The target is a UPF0033 domain-containing protein from Comamonadaceae, and the sequence shown may be just one domain of it.

Target sequence: MSGPNHNQRETPANQATPELDARGLGSPLPVLRAHRAMRELLPGEQLRVLTSHPQTVTEFQLLAKHVPGCELLSQEEREGSFVHLLLRRR

Its site combines helical residues (Val31, Pro54, Val57, Thr58, Glu59, Gln61, Leu62, Lys65 and His66), strand residues (Leu72, Gln75, Glu76, Glu77 and Phe82) and the loop residues Ser27 and Pro28. The binder is a nanobody, numbered sequentially along its chain and not by an antibody scheme.

Starting design: QVQLQESGGGLVQAGGSLRLSCAASGRTISDYVMGWYRQAPGKERELVATISSGGNTFYADSVRGRFTIARDNAKNTVYLQMNSLNPEDTAVYYCNAEDYDFGEEEYYDYWGQGTQVTVSS

Here is the predicted structure of the unmutated complex.
């Protein structure tokens, strides 16, 4: 059953940033999944994406360059994985 | 075609600093993801730092806090400031420029010839 929380979008005080777990997926799947997920967000919302390979660092930088309304806010290495934070501007 | 030429490598004592430069020619680097990679003898090439066309940076955990990547689009150059060097930083350092054309689904990937950095104890 799909959760209504994504369709109703609560205020930030009690809502964690949506997270897409793309660990274990090979290129280009993490970027493609992230692109699709960004289209489901409201403008101003963020998406945290988890990936396994260092190659995704530059791949997400390229995604943000080429997708209108997509901004890459940060990237960090965390517990052997990579964490990419995206923002939908429009 | 983009041509990349690294400079600034050399021998330095542990705790010292070096600044690597990567001069690009052929095309401007303003639209490219620029990066530094390194390879020690007998090891795989590893990512050190990247800077996106929009200025976002990423650093490998082994260098974060010690290395700084910067781009100067007006000079068509990217830099790697390396501080607090230790012997484990000894490697050949390579400059990289990447782009992907989603319309033609073509990947562009350019590498310099490398510059040797040697850190003595």
């Amino acid at each position: 059953m799909s959760g209504p929380n994504h369709n109703q979008r609560e205020t930030p005080a009690n809502q964690a940033t949506p997270e897409l777990d793309a660990r274990g997926l090979g290129s280009p799947l993490p970027v493609l999944r992230a692109h699709r997920a960004m289209r489901e967000l409201l403008p101003g919302e963020q998406l945290r994406v988890l990936t396994s390979h260092p190659q995704t660092v530059t791949e997400f930088q390229l995604l943000a360059k080429h997708v209108p309304g997509c901004e890459l806010l940060s990237q960090e290495e965390r517990e052997g994985s990579f964490v990419h934070l995206l923002l939908r501007r429009r | 075609q983009v041509q990349l030429q690294e400079s600034g490598g050399g021998l330095v004592q542990a705790g010292g600093s070096l600044r690597l430069s990567c001069a690009a020619s052929g095309r401007t680097i303003s639209d490219y993801v620029m990066g530094w990679y390194r390879q020690a003898p007998g090891k795989e090439r590893e990512l050190v730092a990247t800077i996106s066309s929009g200025g976002n940076t990423f650093y490998a955990d082994s260098v974060r806090g010690r290395f700084t990547i910067a781009r100067d689009n007006a000079k068509n150059t990217v830099y790697l400031q390396m501080n607090s060097l230790n012997p484990e930083d000894t490697a050949v350092y390579y400059c990289n420029a990447e782009d992907y054309d989603f319309g033609e689904e073509e990947y562009y990937d350019y590498w310099g010839q490398g510059t040797q950095v040697t850190v003595s104890s």

All structures here are computed, and each verdict on binding is a prediction from the modeled interface, not a measurement. Every mutant is made from the best design so far and compared with it.

Q: The binder's Asp99, in CDR3, forms a salt bridge with target Lys65 and a hydrogen bond with His66. What does D99N do?

A: The predicted loss is large, and the mutant has no reliable pose. Asparagine keeps roughly the shape of aspartate but lacks its charge, so the attraction to Lys65 is probably an important anchor. Asp99 stays.

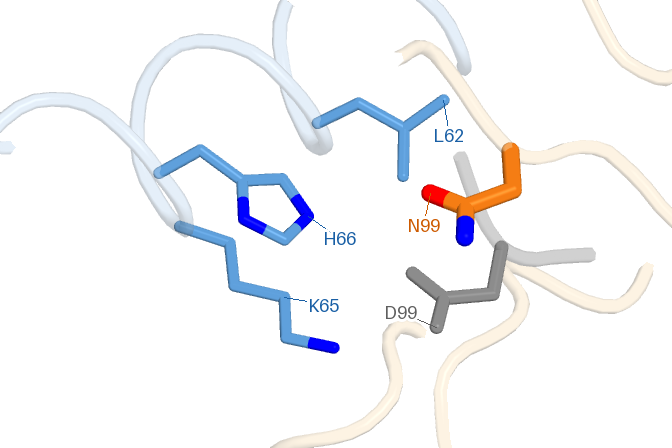
D99N near target Leu62, Lys65 and His66, with the old side chain gray, the new one orange and the target's residues blue. In every panel, a dashed line is a polar contact in that particular model; the discussion ignores those that don't recur across predictions.

Q: In CDR1, the binder's Asp31 makes a backbone hydrogen bond to target Lys65. How does D31E fare?

A: It is predicted to be tolerated, with no real change, and is not carried forward. Glu31 keeps the hydrogen bond and also rests against Lys65. A longer acid seems to serve much the same purpose beside this positive residue.

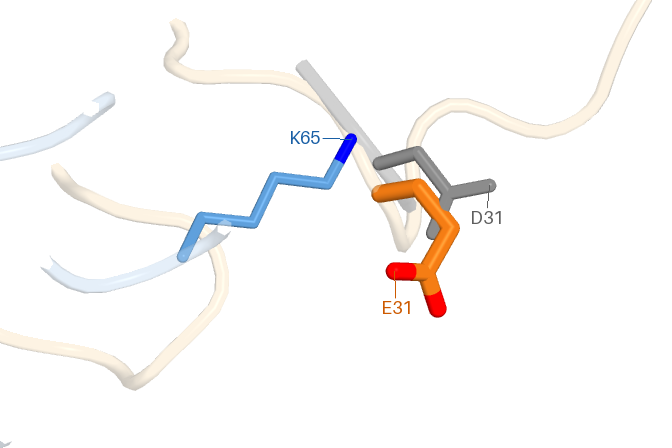
D31E beside target Lys65.

Q: The binder's Val33, also in CDR1, sits against target Thr58, Gln61 and Leu62. What happens with V33Q?

A: It is predicted to impair binding severely, and no convincing pose emerges. Glutamine is longer and more polar than valine, which may make it a poor fit for a close contact with the helix. Val33 is retained.

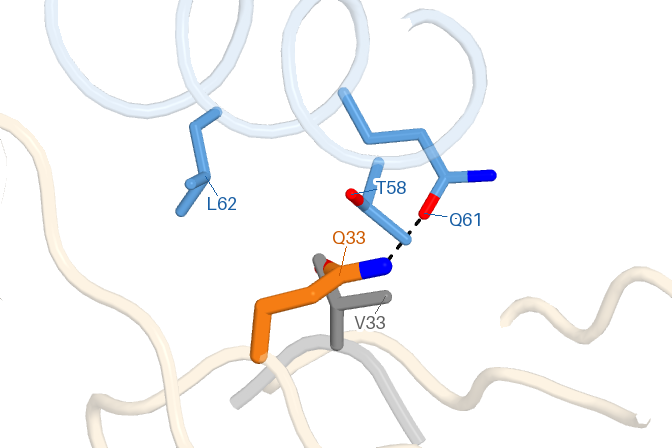
V33Q with target Thr58, Gln61 and Leu62.

Q: What if D31F puts an aromatic ring at binder position 31, where aspartate has the backbone bond to target Lys65?

A: The mutation is predicted to be harmful and is dropped. The model cannot place this mutant with confidence. Since aspartate and glutamate both serve here, the position may prefer a negative or polar side chain near the lysine.

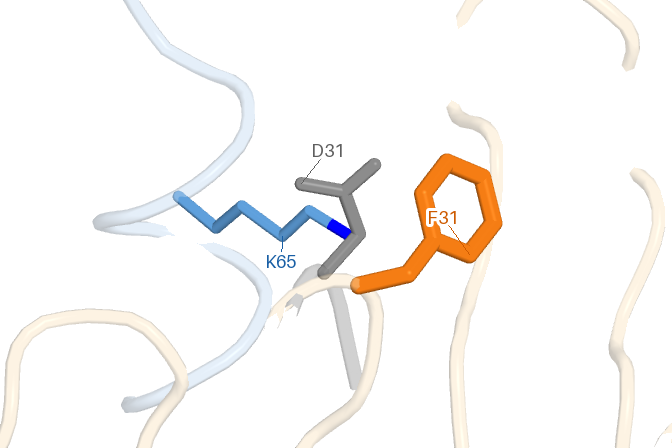
D31F beside target Lys65.

Q: V33L keeps binder position 33 hydrophobic, where valine meets target Thr58, Gln61 and Leu62. What is the result?

A: It is predicted to be very damaging, again without a dependable pose, so valine remains. With both glutamine and leucine disfavored, polarity cannot be the whole explanation. The space probably suits a short, branched side chain.

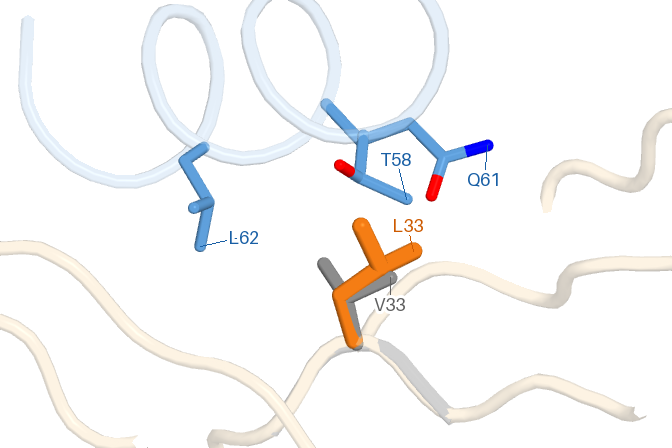
V33L laid onto the earlier design's pose, with target Thr58, Gln61 and Leu62.

Q: The binder's Tyr100, in CDR3, lies against target Leu62 and makes a backbone hydrogen bond to His66. What comes of removing its hydroxyl with Y100F?

A: The change is predicted to be harmless but no better, and is not adopted. Phe100 keeps both interactions and reaches target Pro28. Elsewhere, binder Leu47, Glu105 and Tyr107 pick up contacts with target Pro54, Leu32 and Glu59, respectively. The hydroxyl appears dispensable, and the added contacts bring no clear benefit.

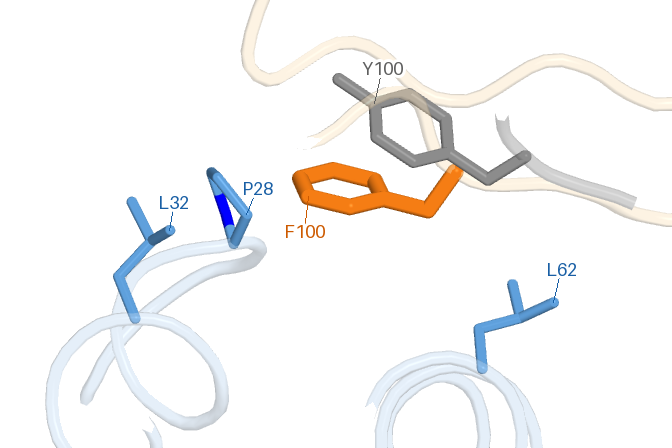
Y100F with target Pro28, Leu32 and Leu62.

Q: The binder's Thr57, in CDR2, has no consistent target contact, while its Phe102, in CDR3, rests on target Leu63 and His66. How do T57I and F102L perform together?

A: The pair is predicted to improve binding, making this mutant the best design so far. Ile57 still has no regular partner on the target, Leu102 touches only His66, and binder Asn56 now lies against target Leu72. Isoleucine might help position its neighbor Asn56, but neither mutation can be credited separately.

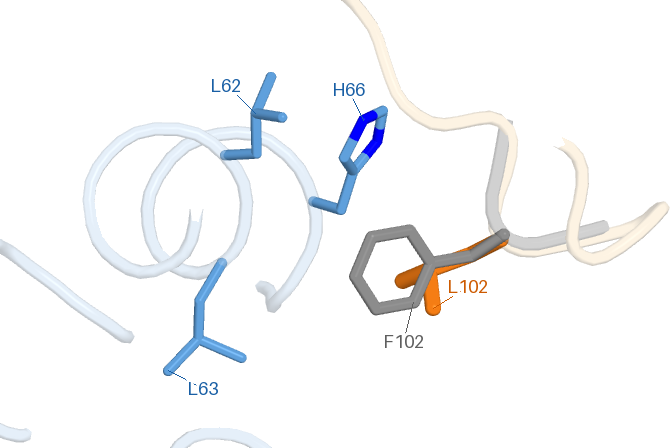
F102L with target Leu62, Leu63 and His66.

Q: In CDR2, the binder's Ser52 touches target Gln61. What is the effect of S52I?

A: It is predicted to diminish binding, so serine stays. Ile52 contacts Lys65 as well as Gln61, but touching more of the target need not mean fitting it better. A bulky hydrophobic group may be awkward between these polar side chains.

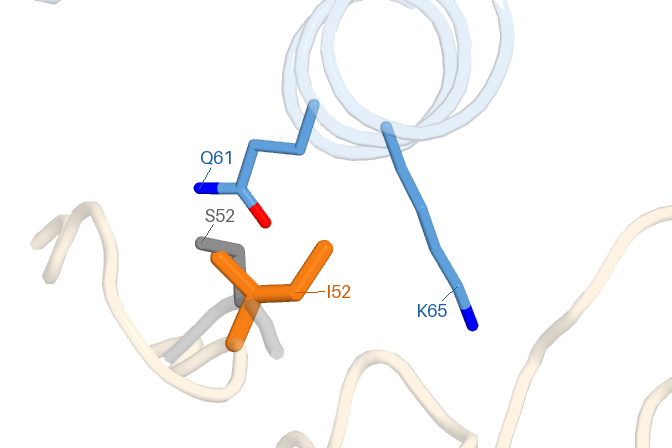
S52I with target Gln61 and Lys65.

Q: The binder's Phe58, in CDR2, spreads across target Val57, Gln75, Glu76, Glu77 and Phe82. What follows from F58P?

A: A large predicted loss follows, with no trustworthy pose, and the mutant is discarded. Proline removes the broad ring that spans the target's helix and strands, and it may also distort the binder's backbone. Either effect could be responsible.

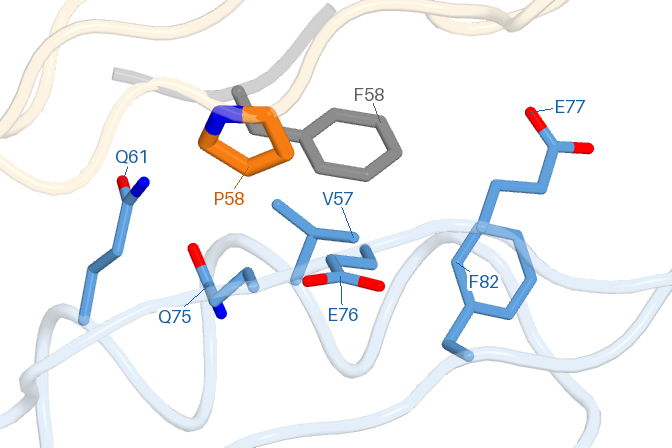
F58P laid onto the earlier design's pose, with target Val57, Gln61, Gln75, Glu76, Glu77 and Phe82.

Q: With Ile57 and Leu102 in the binder, Val33 still meets target Thr58, Gln61 and Leu62. How does V33Q behave in this setting?

A: Once more it is predicted to be highly damaging, and its pose is uncertain. The preference for a compact residue seems to be local, unaffected by the changes elsewhere. Val33 is kept.

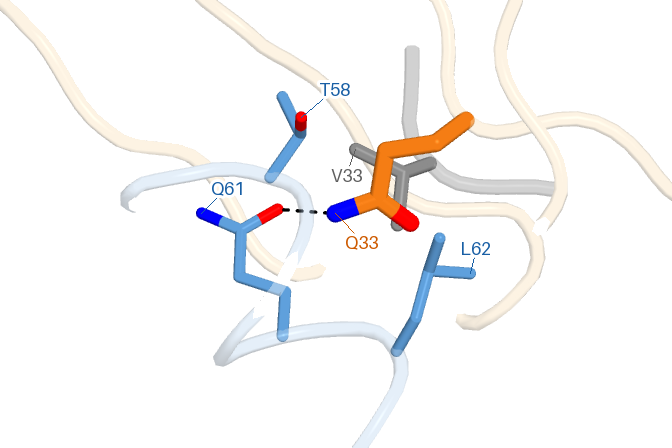
V33Q among target Thr58, Gln61 and Leu62.

Q: The binder's Glu98, in CDR3, presses against target Thr58 and hydrogen-bonds to it. What does E98S do?

A: It is predicted to boost binding greatly, and this mutant becomes the best design so far. Ser98 only grazes Thr58 and Leu62. Binder Asn56 gains contact with target Gln61, Tyr107 meets target Glu59, and Asp99 has the hydrogen bond to His66 seen at the start, while Tyr100 loses its backbone bond to His66. A smaller residue may let its neighbors settle onto the helix, and removing a negative charge near target Glu59 could also help.

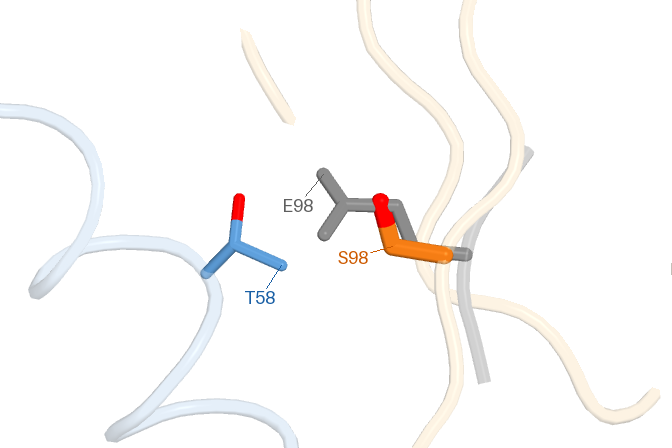
E98S beside target Thr58.

Q: The binder's Leu102 leans on target His66. What happens when L102F restores the original ring?

A: The reversal is predicted to be tolerated without a gain, so leucine stays. Phe102 reaches target Val31, Leu32, Leu62, Leu63 and His66. Binder Tyr100 gains contact with target Pro28 and Leu62, and Phe58 with Glu77. However, binder Asp99 loses its salt bridge to Lys65, and Tyr107 leaves Leu62. These shifts may cancel out. The result also hints that T57I mattered in the earlier pair, although the design has changed since then.

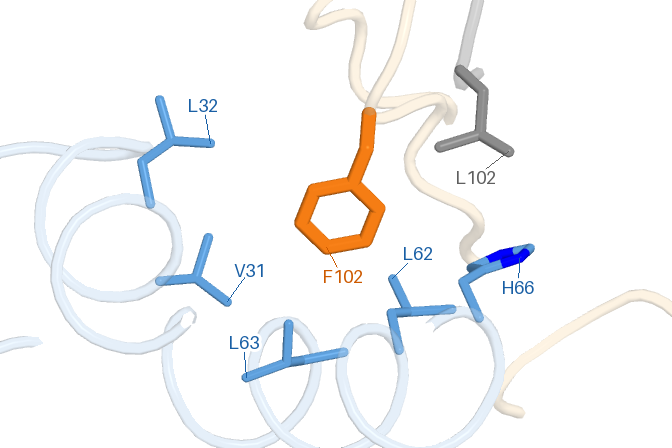
L102F with target Val31, Leu32, Leu62, Leu63 and His66, with the old binder laid onto the new pose.

Q: The binder's Ser98 only brushes target Thr58 and Leu62. How does the hydrophobic substitution S98L turn out?

A: It is predicted to impair binding sharply and is set aside. No credible pose is found. The light contact of serine apparently does not signal a cavity to fill, and leucine probably crowds the helix.

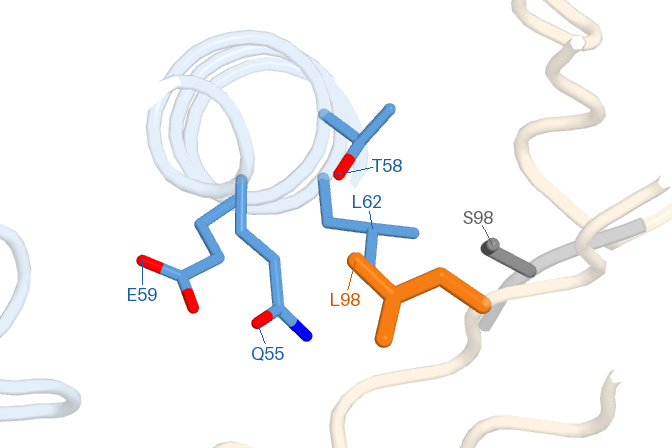
S98L with target Gln55, Thr58, Glu59 and Leu62.

Q: What about S98N, a polar replacement for that same binder serine at the edge of target Thr58 and Leu62?

A: This too is a large predicted loss, and Ser98 remains. Asn98 lies against Thr58, as binder Thr50 now does, and Phe58 gains contact with target Glu77. These contacts do not explain the decline. Serine outperforms acidic, hydrophobic and neutral polar alternatives, which points to small size as the likely requirement.

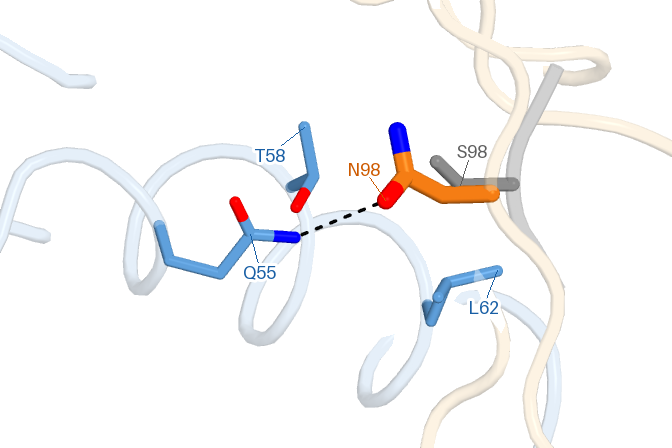
S98N with target Gln55, Thr58 and Leu62.

Q: The binder's Ser53, in CDR2, makes only glancing contact with target Lys65. What does S53P bring?

A: It is predicted to be advantageous and gives the best design so far. Pro53 is just as lightly engaged with Lys65, so contacts do not account for the gain. Proline restricts the backbone and may hold the loop in a shape that suits the target.

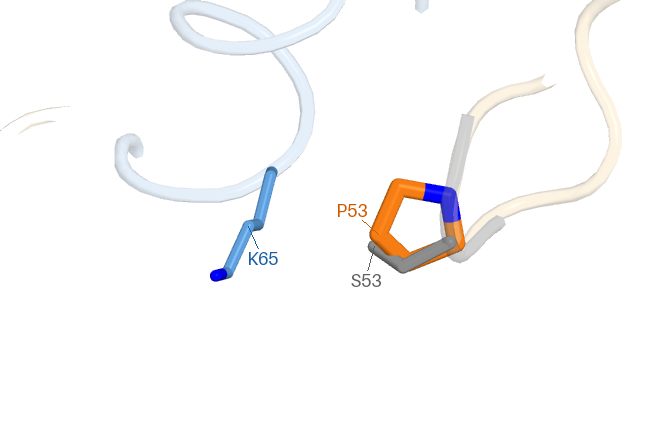
S53P beside target Lys65.

Q: Next door, binder Ser52 still touches target Gln61. What comes of giving it a charge with S52D?

A: The mutation is predicted to be very harmful and is not kept. Asp52 still meets Gln61, but binder Asn56 loses its contacts with target Gln61 and Leu72, including its hydrogen bond to the Leu72 backbone. Aspartate seems to unsettle this part of CDR2. Taken with the isoleucine result, this suggests that position 52 needs a small, neutral residue.

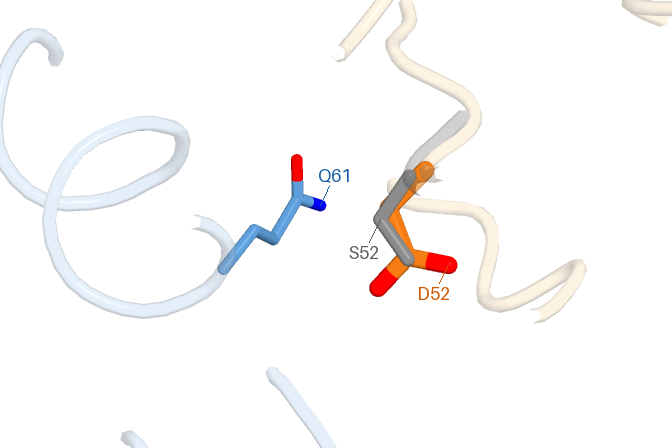
S52D beside target Gln61.

Q: The binder's Tyr107, in CDR3, lies over target Glu59 and Leu62. How does Y107W compare?

A: It is predicted to diminish binding greatly, so tyrosine is retained. Trp107 keeps both contacts and adds Thr58, which leaves the cause unclear. The larger ring system may fit less comfortably against the helix.

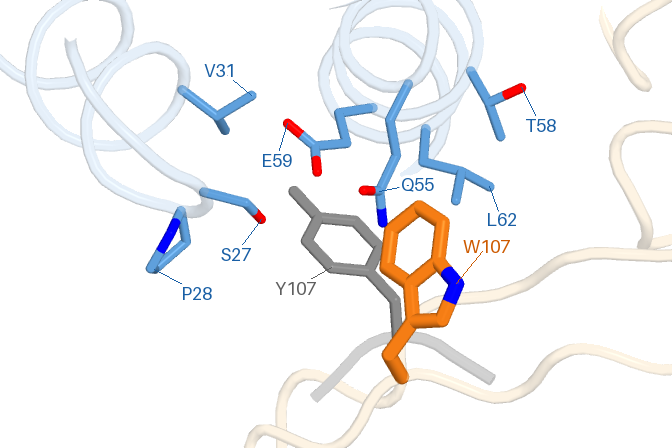
Y107W with target Ser27, Pro28, Val31, Gln55, Thr58, Glu59 and Leu62.

Q: The binder's Tyr100 now only skims target Leu62 and His66. What does Y100F do in this context?

A: It is again predicted to be harmless, with no appreciable gain, and is not carried forward. Phe100 makes the same faint contacts, so the hydroxyl seems to matter little in either setting.

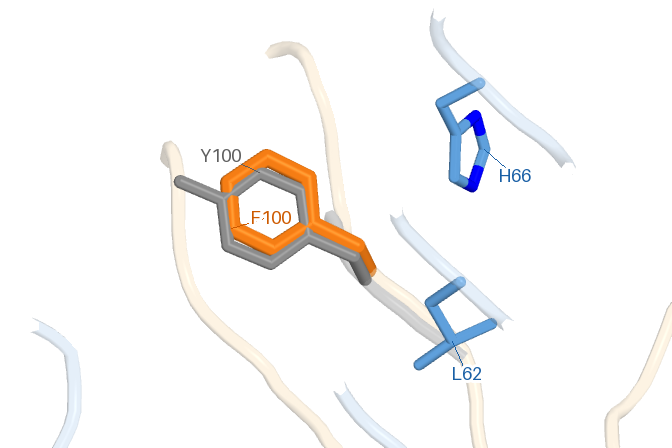
Y100F with target Leu62 and His66.

The best design overall carries S53P, T57I, E98S and F102L. It shows a large predicted gain over the starting design, and its interface is modeled with confidence.

Final design: QVQLQESGGGLVQAGGSLRLSCAASGRTISDYVMGWYRQAPGKERELVATISPGGNIFYADSVRGRFTIARDNAKNTVYLQMNSLNPEDTAVYYCNASDYDLGEEEYYDYWGQGTQVTVSS

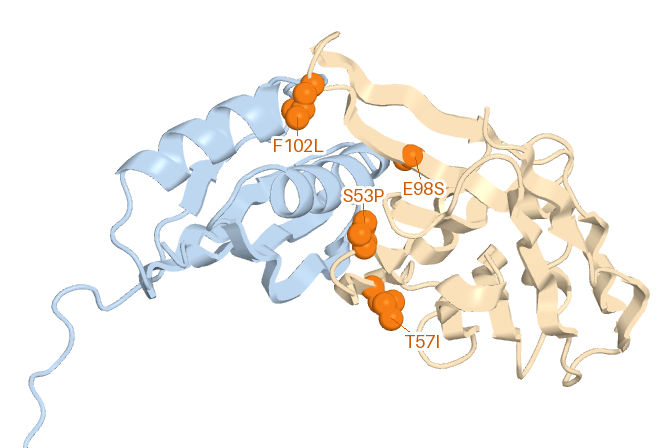
The whole final complex, with the target pale blue, the binder pale orange and the side chains that differ from the start as orange spheres.

The predictions favor a binder that fits closely along the target's helix from Val57 to His66 and extends onto the adjacent strands. A negative charge at binder position 99 pairs with target Lys65 and hydrogen-bonds to His66. Compact Val33 meets target Thr58, Gln61 and Leu62, Tyr107 covers target Glu59 and Leu62, and the ring of Phe58 spans helix and strands. Binder Asn56 bonds to the backbone of target Leu72, Thr50 bonds to target Gln61, and framework Leu47 and Asp61 meet target Val57 and Glu77, though none of these binder positions is varied.

The predictions also favor serine at binder positions 52 and 98 and proline at 53, with Ile57 entering only as part of a pair. They allow either acid at 31, tyrosine or phenylalanine at 100, and leucine or phenylalanine at 102. They argue against neutralizing Asp99, placing phenylalanine at 31 or proline at 58, and enlarging the side chains at 33, 52, 98 or 107, even where the larger residue touches more of the target.